Engineer: The target is an ArsR-family DNA-binding transcriptional regulator from Asanoa.

Target sequence: MTTMPQPSREQLDISRVLEALSNPIRQRVVAQLAATTDFRFTCGELLPDLPKSTATHHWRMLRDSGVVGVQRNGREFRAALRRDDLDARFPGLLDAVLTAVVPAHTELS

Starting antibody Fv, numbered sequentially along each chain (H: heavy, L: light; target residues unprefixed): VH: QVQLQQSGGGSVKPGGSLKLSCSASGFDLDEYLISWVRQTPEKRLEWVASMDMDGVTYYPDTVKGRFTISRDTVKNIVYLQMSSLRSEDTAMYYCVRHHFDDDYWGQGTTVTVSS VL: DVLLTQTPLSLPVSLGEQASISCRSSQSLLDKYGDNLLEWYLQKPGQSPKLLIYKASNRASGVPDRFSGSGSGTDFTLKISRVEAEDLGIYYCFQSYSDPFTFGGGTKLEIK

The predicted pose of the binder on its target:
Amino acid sequence: MTTMPQPSREQLDISRVLEALSNPIRQRVVAQLAATTDFRFTCGELLPDLPKSTATHHWRMLRDSGVVGVQRNGREFRAALRRDDLDARFPGLLDAVLTAVVPAHTELS
Amino acid sequence: QVQLQQSGGGSVKPGGSLKLSCSASGFDLDEYLISWVRQTPEKRLEWVASMDMDGVTYYPDTVKGRFTISRDTVKNIVYLQMSSLRSEDTAMYYCVRHHFDDDYWGQGTTVTVSS
Amino acid sequence: DVLLTQTPLSLPVSLGEQASISCRSSQSLLDKYGDNLLEWYLQKPGQSPKLLIYKASNRASGVPDRFSGSGSGTDFTLKISRVEAEDLGIYYCFQSYSDPFTFGGGTKLEIK
């Protein structure tokens, strides 16, 4: 497993993170990744129904912003949410976004 | 339509150099793991280089220091620069786009190293 | 390096019969996510290799269901339930579990 280049925790920028999280497709990816803490999801299985160029755009937005980390495993790439880094730099931000974007099975309390 | 069109092969004497080219269409090279794989006259397949999405390169010990994978993301071309060539480097060279459920192989380019 | 040993080296069959090819790895190819990082390729005469099976048991797109892969860890098998003329060529197993990536020596499937 080889971690792909990504911004360090200190290099995370709020404007780039918010831009990455502003799109419904990327929000769905982040919500899926929030269910785990490891690199079990392949990039391909998270956006299986999009044209490759469209999927690549979304992965670059998520990776370059630092919302998602990517590792090479053999011939494929796997993704994980950079939750610890996001929480350290922007406390409460990720949780607020996740609360807002997990709608179909989230109960109002 | 995904395509990989190869060029740049030929005959060269031991110690010589060649640069192979692989032109990609239908996808961007910097979105995939790209490899060079060679097939010897005995039909044995050997991996000889890879480049990942961020341009990090990987080589087996057999070619490390003699072969260099590089790319031009504007022209969408991946290259294999081969130097200090030996007779055992004689093979058909393929460029390969990897994906977990779908690999695409170029048509192959022959390299012959003989005195 | 991971050594992949294929048997047999040559496999003569009659059309319509089953063929079975073995690939044995010098180390386990099972990753921590439960995937066996072993592929099968077919190289038809005059063509580039083409992916048949990925992660030991999954057929690539467009591959007929007469092809099946099985096995885990170190021992893997490719089966062709009813050999057709278009299936003739050289079959390779391949691992990407550990760098360097390595191929098996190949099995030539031919008509007897």

Analyst: All structures and binding effects here are computed predictions, not experimental measurements.

Engineer: The first round pairs H:D103W with L:Y33M. H:Asp103 forms a salt bridge with Arg75, and L:Tyr33 rests against Met1, Phe39, Arg40 and Arg78. What happens?

Analyst: Computed binding goes down, so both swaps are dropped. Tryptophan lies against Arg75 without pairing with its charge, and methionine only grazes Arg40 and Arg78. Either loss could be responsible.

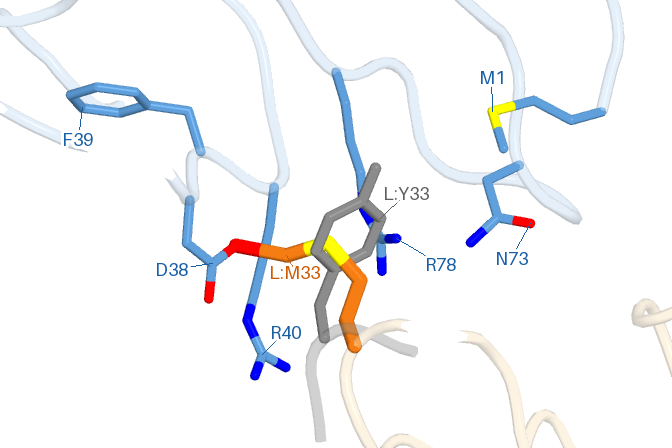
L:Y33M near Phe39, Arg40 and Arg78, with the old side chain gray, the new one orange and target residues blue. Dashes in these pictures mark polar contacts in a single prediction; the text counts only contacts that most of the models share.

Engineer: And H:D103E with L:Y33F, at those same positions?

Analyst: Computed binding holds level, and the starting design stays. Glutamate keeps the salt bridge, while phenylalanine covers Met1, Phe39 and Arg78. Preserving the acid and the ring seems sufficient.

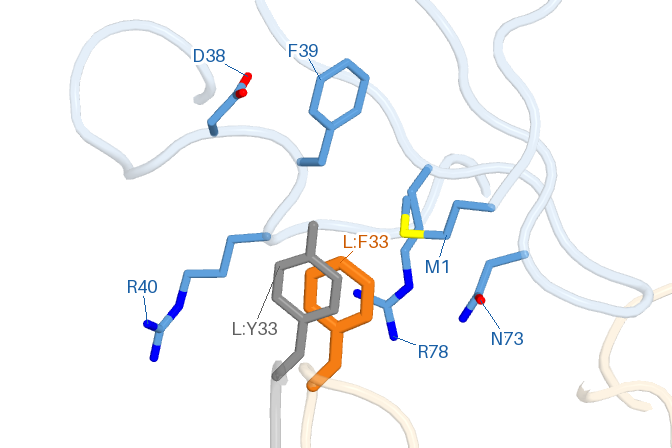
L:Y33F near Met1, Phe39 and Arg78.

Engineer: What about L:D31E with L:D35A? L:Asp31 hydrogen-bonds to Asn73, and L:Asp35 pairs with Arg78 beside the like-charged Glu76.

Analyst: Computed binding hardly moves, so neither is kept. Both bonds disappear, perhaps offset by relieved repulsion from Glu76 and new heavy-chain contacts.

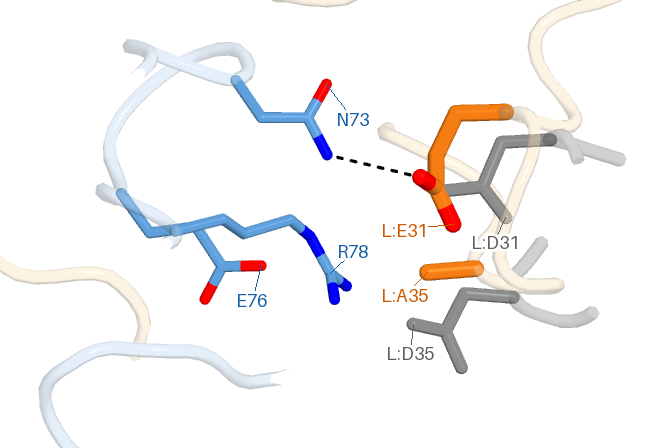
L:D31E and L:D35A with Asn73, Glu76 and Arg78.

Engineer: In CDR-H3, H:His98 leans on Arg75. How does H:H98F fare?

Analyst: Computed binding goes up, making this the best design so far. Phenylalanine also meets Arg75, and elsewhere H:Met53 reaches Val70. A more hydrophobic side chain may settle the loop better.

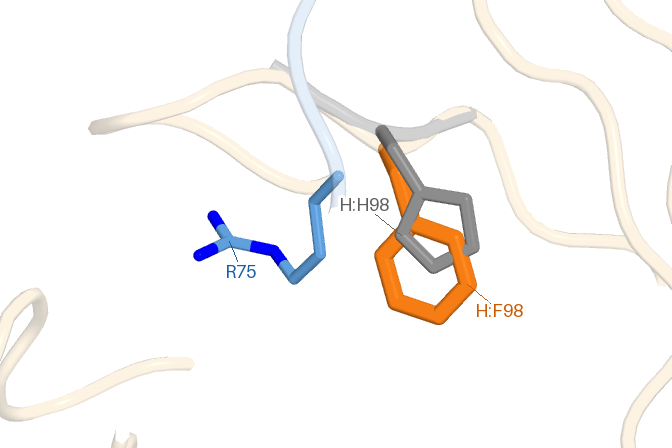
H:H98F beside Arg75, with the old binder laid onto the new pose.

Engineer: Next come H:D30Y, H:Y32T and L:F94Y. H:Asp30 pairs with Arg60, H:Tyr32 touches Thr42, and L:Phe94 contacts Arg75.

Analyst: Computed binding goes down, and all are discarded. H:Tyr30 lies against Arg60 without a salt bridge, H:Thr32 only brushes Phe77, and L:Tyr94 makes no lasting contact. This round cannot separate their effects.

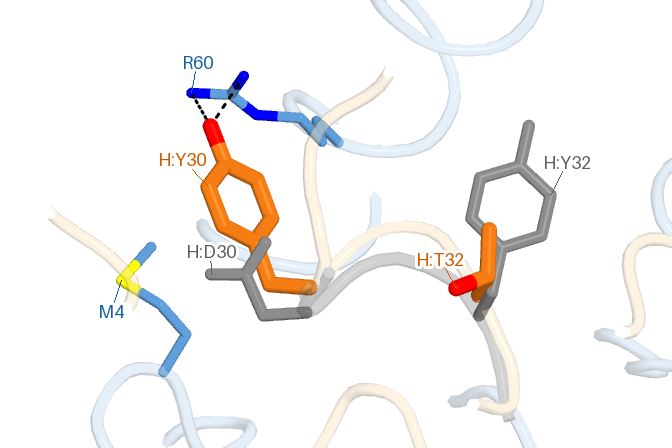
H:D30Y and H:Y32T with Met4 and Arg60, the old binder overlaid on the new pose.

Engineer: Consider H:F100E with L:F101W. H:Phe100 touches Arg40 and Glu76, and its backbone hydrogen-bonds to Arg75. L:Phe101 just skims Arg72 and Gly74.

Analyst: Computed binding goes up, and both carry forward. Local contacts don't explain it: H:Glu100 sits against the like-charged Glu76, and tryptophan remains marginal. The pose shifts, though, adding backbone hydrogen bonds from CDR-H1 to Lys52 and Arg60, which may help.

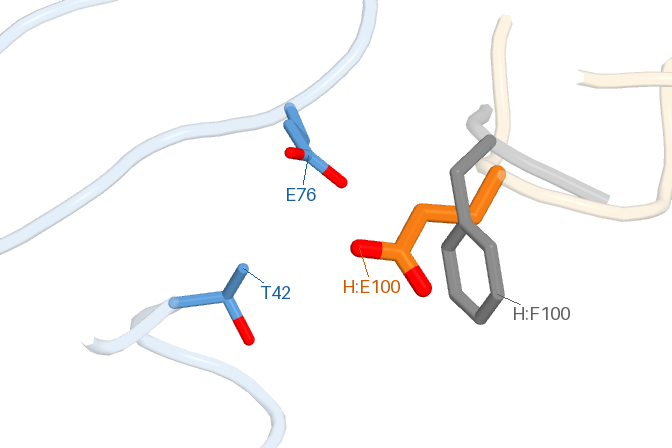
H:F100E with Thr42 and Glu76, the old binder overlaid on the new pose.

Engineer: H:Asp54, in CDR-H2, touches Pro5 and forms a salt bridge with Arg63. What does H:D54F do?

Analyst: With this swap computed binding goes up, and it joins the best design so far. The ring nestles against Trp59, Arg60, Arg63 and Val70. Covering hydrophobic groups and the arginines' aliphatic stems probably outweighs an exposed salt bridge.

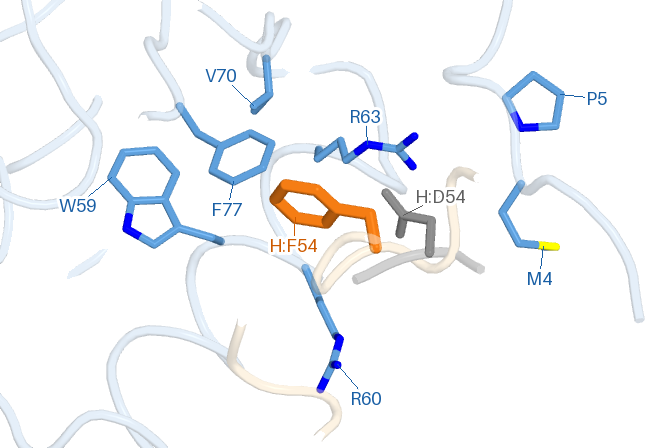
H:D54F among Trp59, Arg60, Arg63 and Val70.

Engineer: Nearby, H:Asp52 contacts Phe77. What about H:D52W?

Analyst: Computed binding goes down sharply, so aspartate stays. Tryptophan reaches Arg72, Arg75 and Phe77, but H:Asp30 loses its bonds to Arg60 and H:Phe54 leaves Val70. The bulk likely pushes the neighboring contacts out of place.

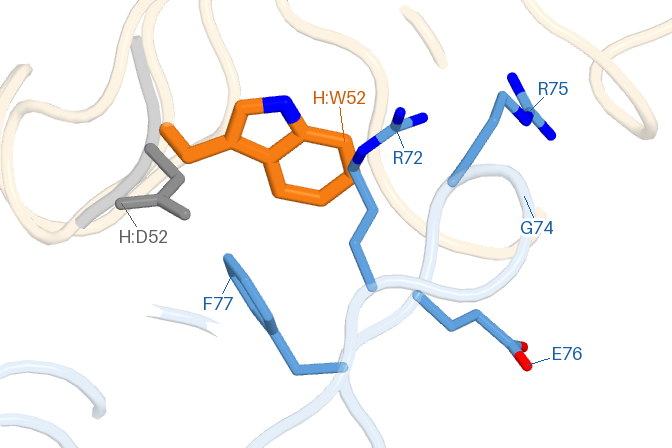
H:D52W near Arg72, Arg75 and Phe77.

Engineer: Now take H:D30N with L:L37H. H:Asp30 holds Arg60 by a salt bridge and a backbone hydrogen bond, while L:Leu37 scarcely reaches Asn73 and Gly74.

Analyst: Computed binding is essentially unchanged, and neither is retained. Asparagine keeps only the backbone bond, and histidine settles against Asn73 and Gly74. The salt bridge may be dispensable, or histidine may compensate.

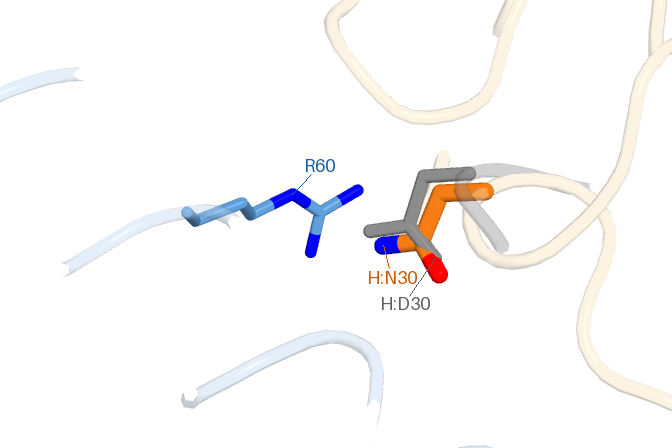
H:D30N beside Arg60.

Engineer: What of H:E31D, H:Y32W and H:H99S together? H:Glu31 lies along Lys52, Ser53 and Thr56, with a backbone bond to Lys52. H:Tyr32 touches Lys52, and H:His99 grazes Arg75.

Analyst: Computed binding goes up, and all enter the best design so far. Aspartate stays against the same helical residues, tryptophan covers Lys52, and serine's backbone hydrogen-bonds to Arg75. A broader ring or a better-seated CDR-H3 could explain it, but no swap is isolated.

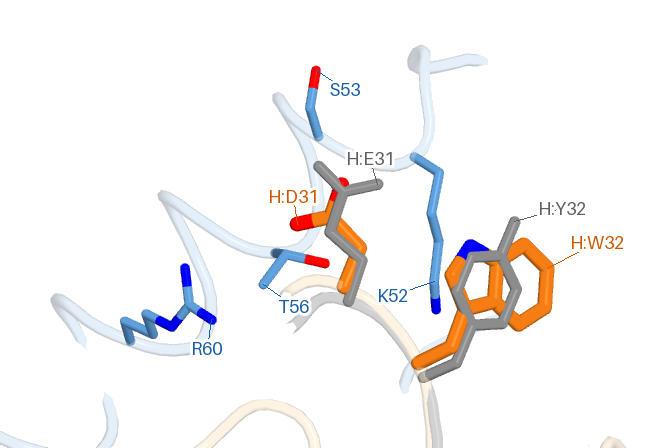
H:E31D and H:Y32W with Lys52, Ser53 and Thr56.

Engineer: Suppose H:D31A accompanies H:F54D. H:Asp31 contacts Lys52, Ser53 and Thr56, and H:Phe54 occupies the Trp59 and Val70 patch.

Analyst: Computed binding goes down steeply, and both are rejected. Alanine loses Thr56, while H:Asp54 forms salt bridges with Arg60 and Arg63 but uncovers the patch. Given the earlier gain from phenylalanine, its removal probably contributes.

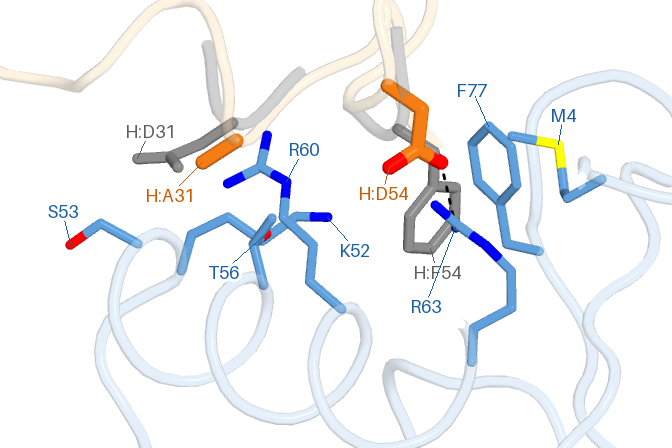
H:F54D and H:D31A with Lys52, Thr56, Arg60 and Arg63.

Engineer: And H:D30Y alone, where aspartate still makes both bonds to Arg60?

Analyst: Computed binding stays about level, so it is not adopted. Tyrosine keeps the backbone bond and lies against Arg60, while H:Asp31 takes over the salt bridge. That neighbor may make the charge at H:30 unnecessary.

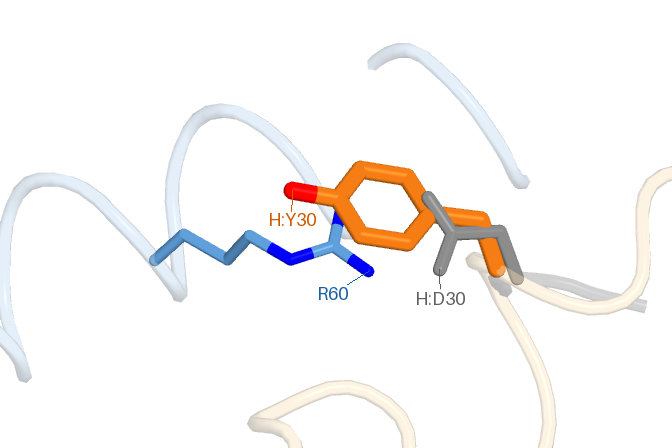
H:D30Y beside Arg60.

Engineer: L:Asp31 still hydrogen-bonds to Asn73. Does L:D31Q matter?

Analyst: Computed binding barely changes, and aspartate remains. Glutamine only brushes Asn73, Glu76 and Arg78, suggesting that the lost bond adds little.

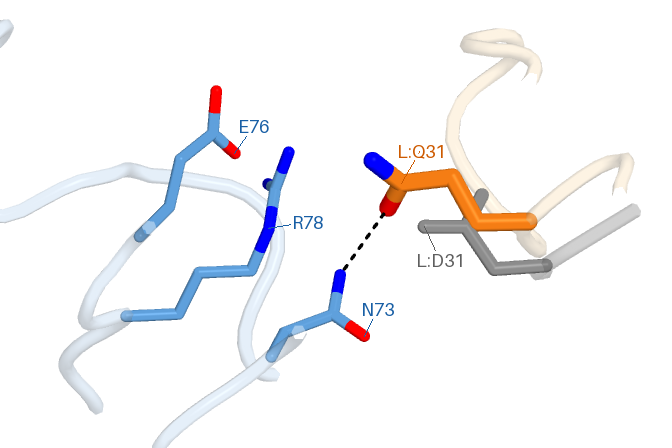
L:D31Q with Asn73, Glu76 and Arg78.

Engineer: H:Ser99 bonds to Arg75 through its backbone. What follows from H:S99G?

Analyst: There is no real change in computed binding, so serine stays. Glycine makes the same bond, which needs no side chain.

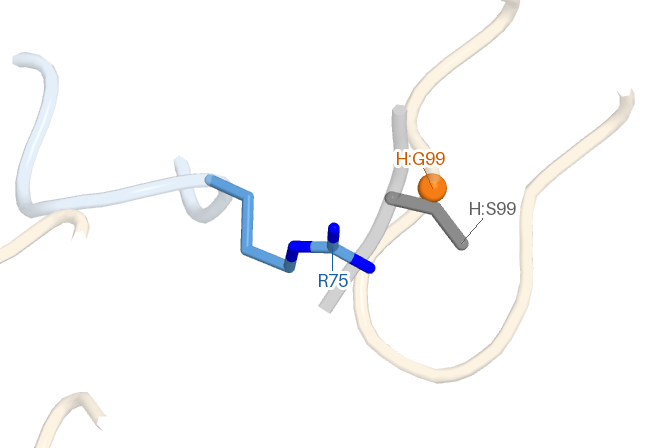
H:S99G beside Arg75.

Engineer: How about L:Y33F alone? L:Tyr33 now hydrogen-bonds to Phe39's backbone and rests against Phe39, Asn73 and Arg78.

Analyst: Computed binding holds steady, and tyrosine is kept. Phenylalanine loses the hydrogen bond, but preserves the packing and adds Arg40. The hydroxyl appears optional.

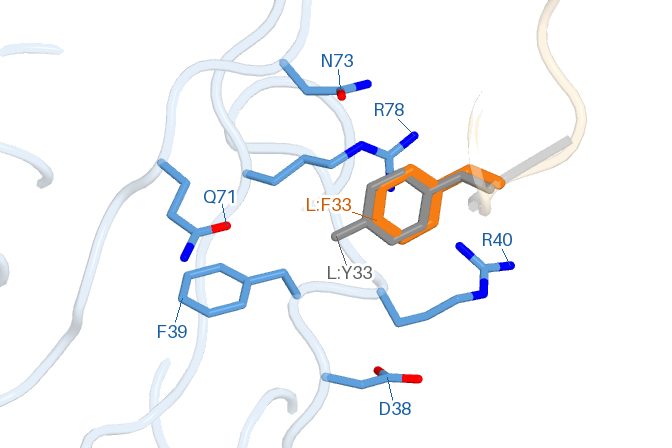
L:Y33F with Phe39, Arg40, Asn73 and Arg78.

Engineer: H:Phe98 lies against Arg75. What does H:F98L give?

Analyst: Much the same computed binding, so phenylalanine stays. Leucine hardly reaches Arg75, hinting that the earlier gain reflects hydrophobic character more than stacking on arginine.

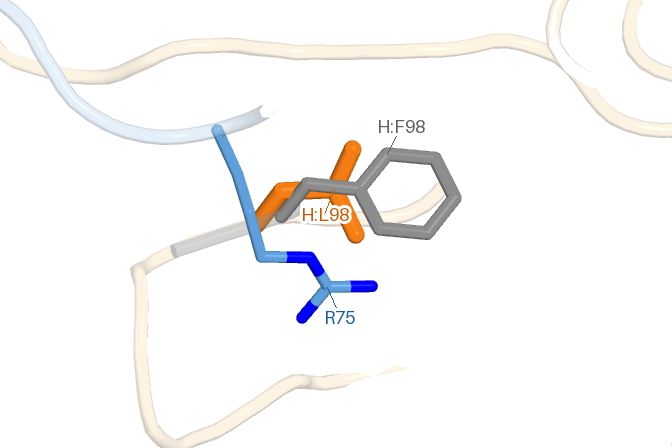
H:F98L beside Arg75.

Engineer: Then H:F54D, H:V56E and H:E100G? H:Phe54 covers its patch, H:Val56 touches Pro5, and H:Glu100 sits against Glu76.

Analyst: Computed binding goes down heavily, and none is kept. H:Asp54 pairs only with Arg63, H:Glu56 still meets Pro5, and glycine merely skims Arg75 and Glu76. Losing the ring is again a likely cause, though the other swaps may contribute.

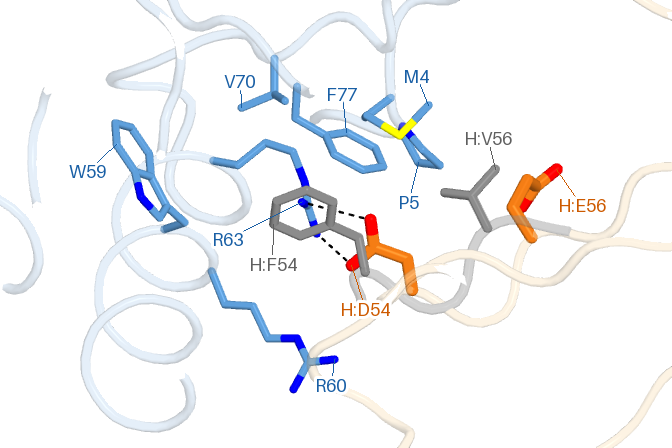
H:F54D and H:V56E with Pro5, Trp59, Arg63 and Val70.

Engineer: Which design is best overall?

Analyst: The one carrying H:E31D, H:Y32W, H:D54F, H:H98F, H:H99S, H:F100E and L:F101W. Its computed binding is far above the start's, and its interface is confidently predicted.

Final sequence: VH: QVQLQQSGGGSVKPGGSLKLSCSASGFDLDDWLISWVRQTPEKRLEWVASMDMFGVTYYPDTVKGRFTISRDTVKNIVYLQMSSLRSEDTAMYYCVRFSEDDDYWGQGTTVTVSS VL: DVLLTQTPLSLPVSLGEQASISCRSSQSLLDKYGDNLLEWYLQKPGQSPKLLIYKASNRASGVPDRFSGSGSGTDFTLKISRVEAEDLGIYYCFQSYSDPWTFGGGTKLEIK

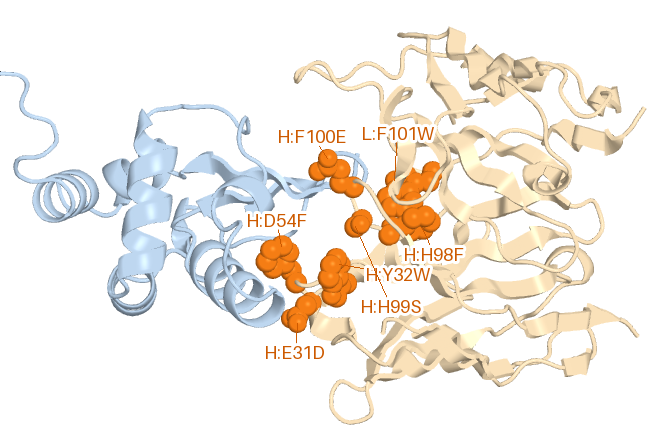
The whole final complex, with the target pale blue, the binder pale orange and side chains that differ from the start as orange spheres.

Engineer: What does this target want from a binder?

Analyst: The predictions favor an aromatic ring at H:54 against Trp59, Arg60, Arg63 and Val70, and a hydrophobic residue at H:98. They also favor H:Asp31 and H:Trp32 along the Lys52 helix with a small residue at H:99, and H:Glu100 with L:Trp101, though each set is supported only as a group.

Arg75 is a hub in the model, held by H:Asp103, L:Glu39, L:Tyr41 and the H:99 backbone. Keeping an acid at H:103 and a ring at L:33 looks prudent, while H:30 and L:31 tolerate change.

The predictions argue against tryptophan's bulk at H:52 and against returning H:54 to aspartate. Although this surface is rich in arginine, an extra salt bridge does not appear to replace well-placed hydrophobic packing.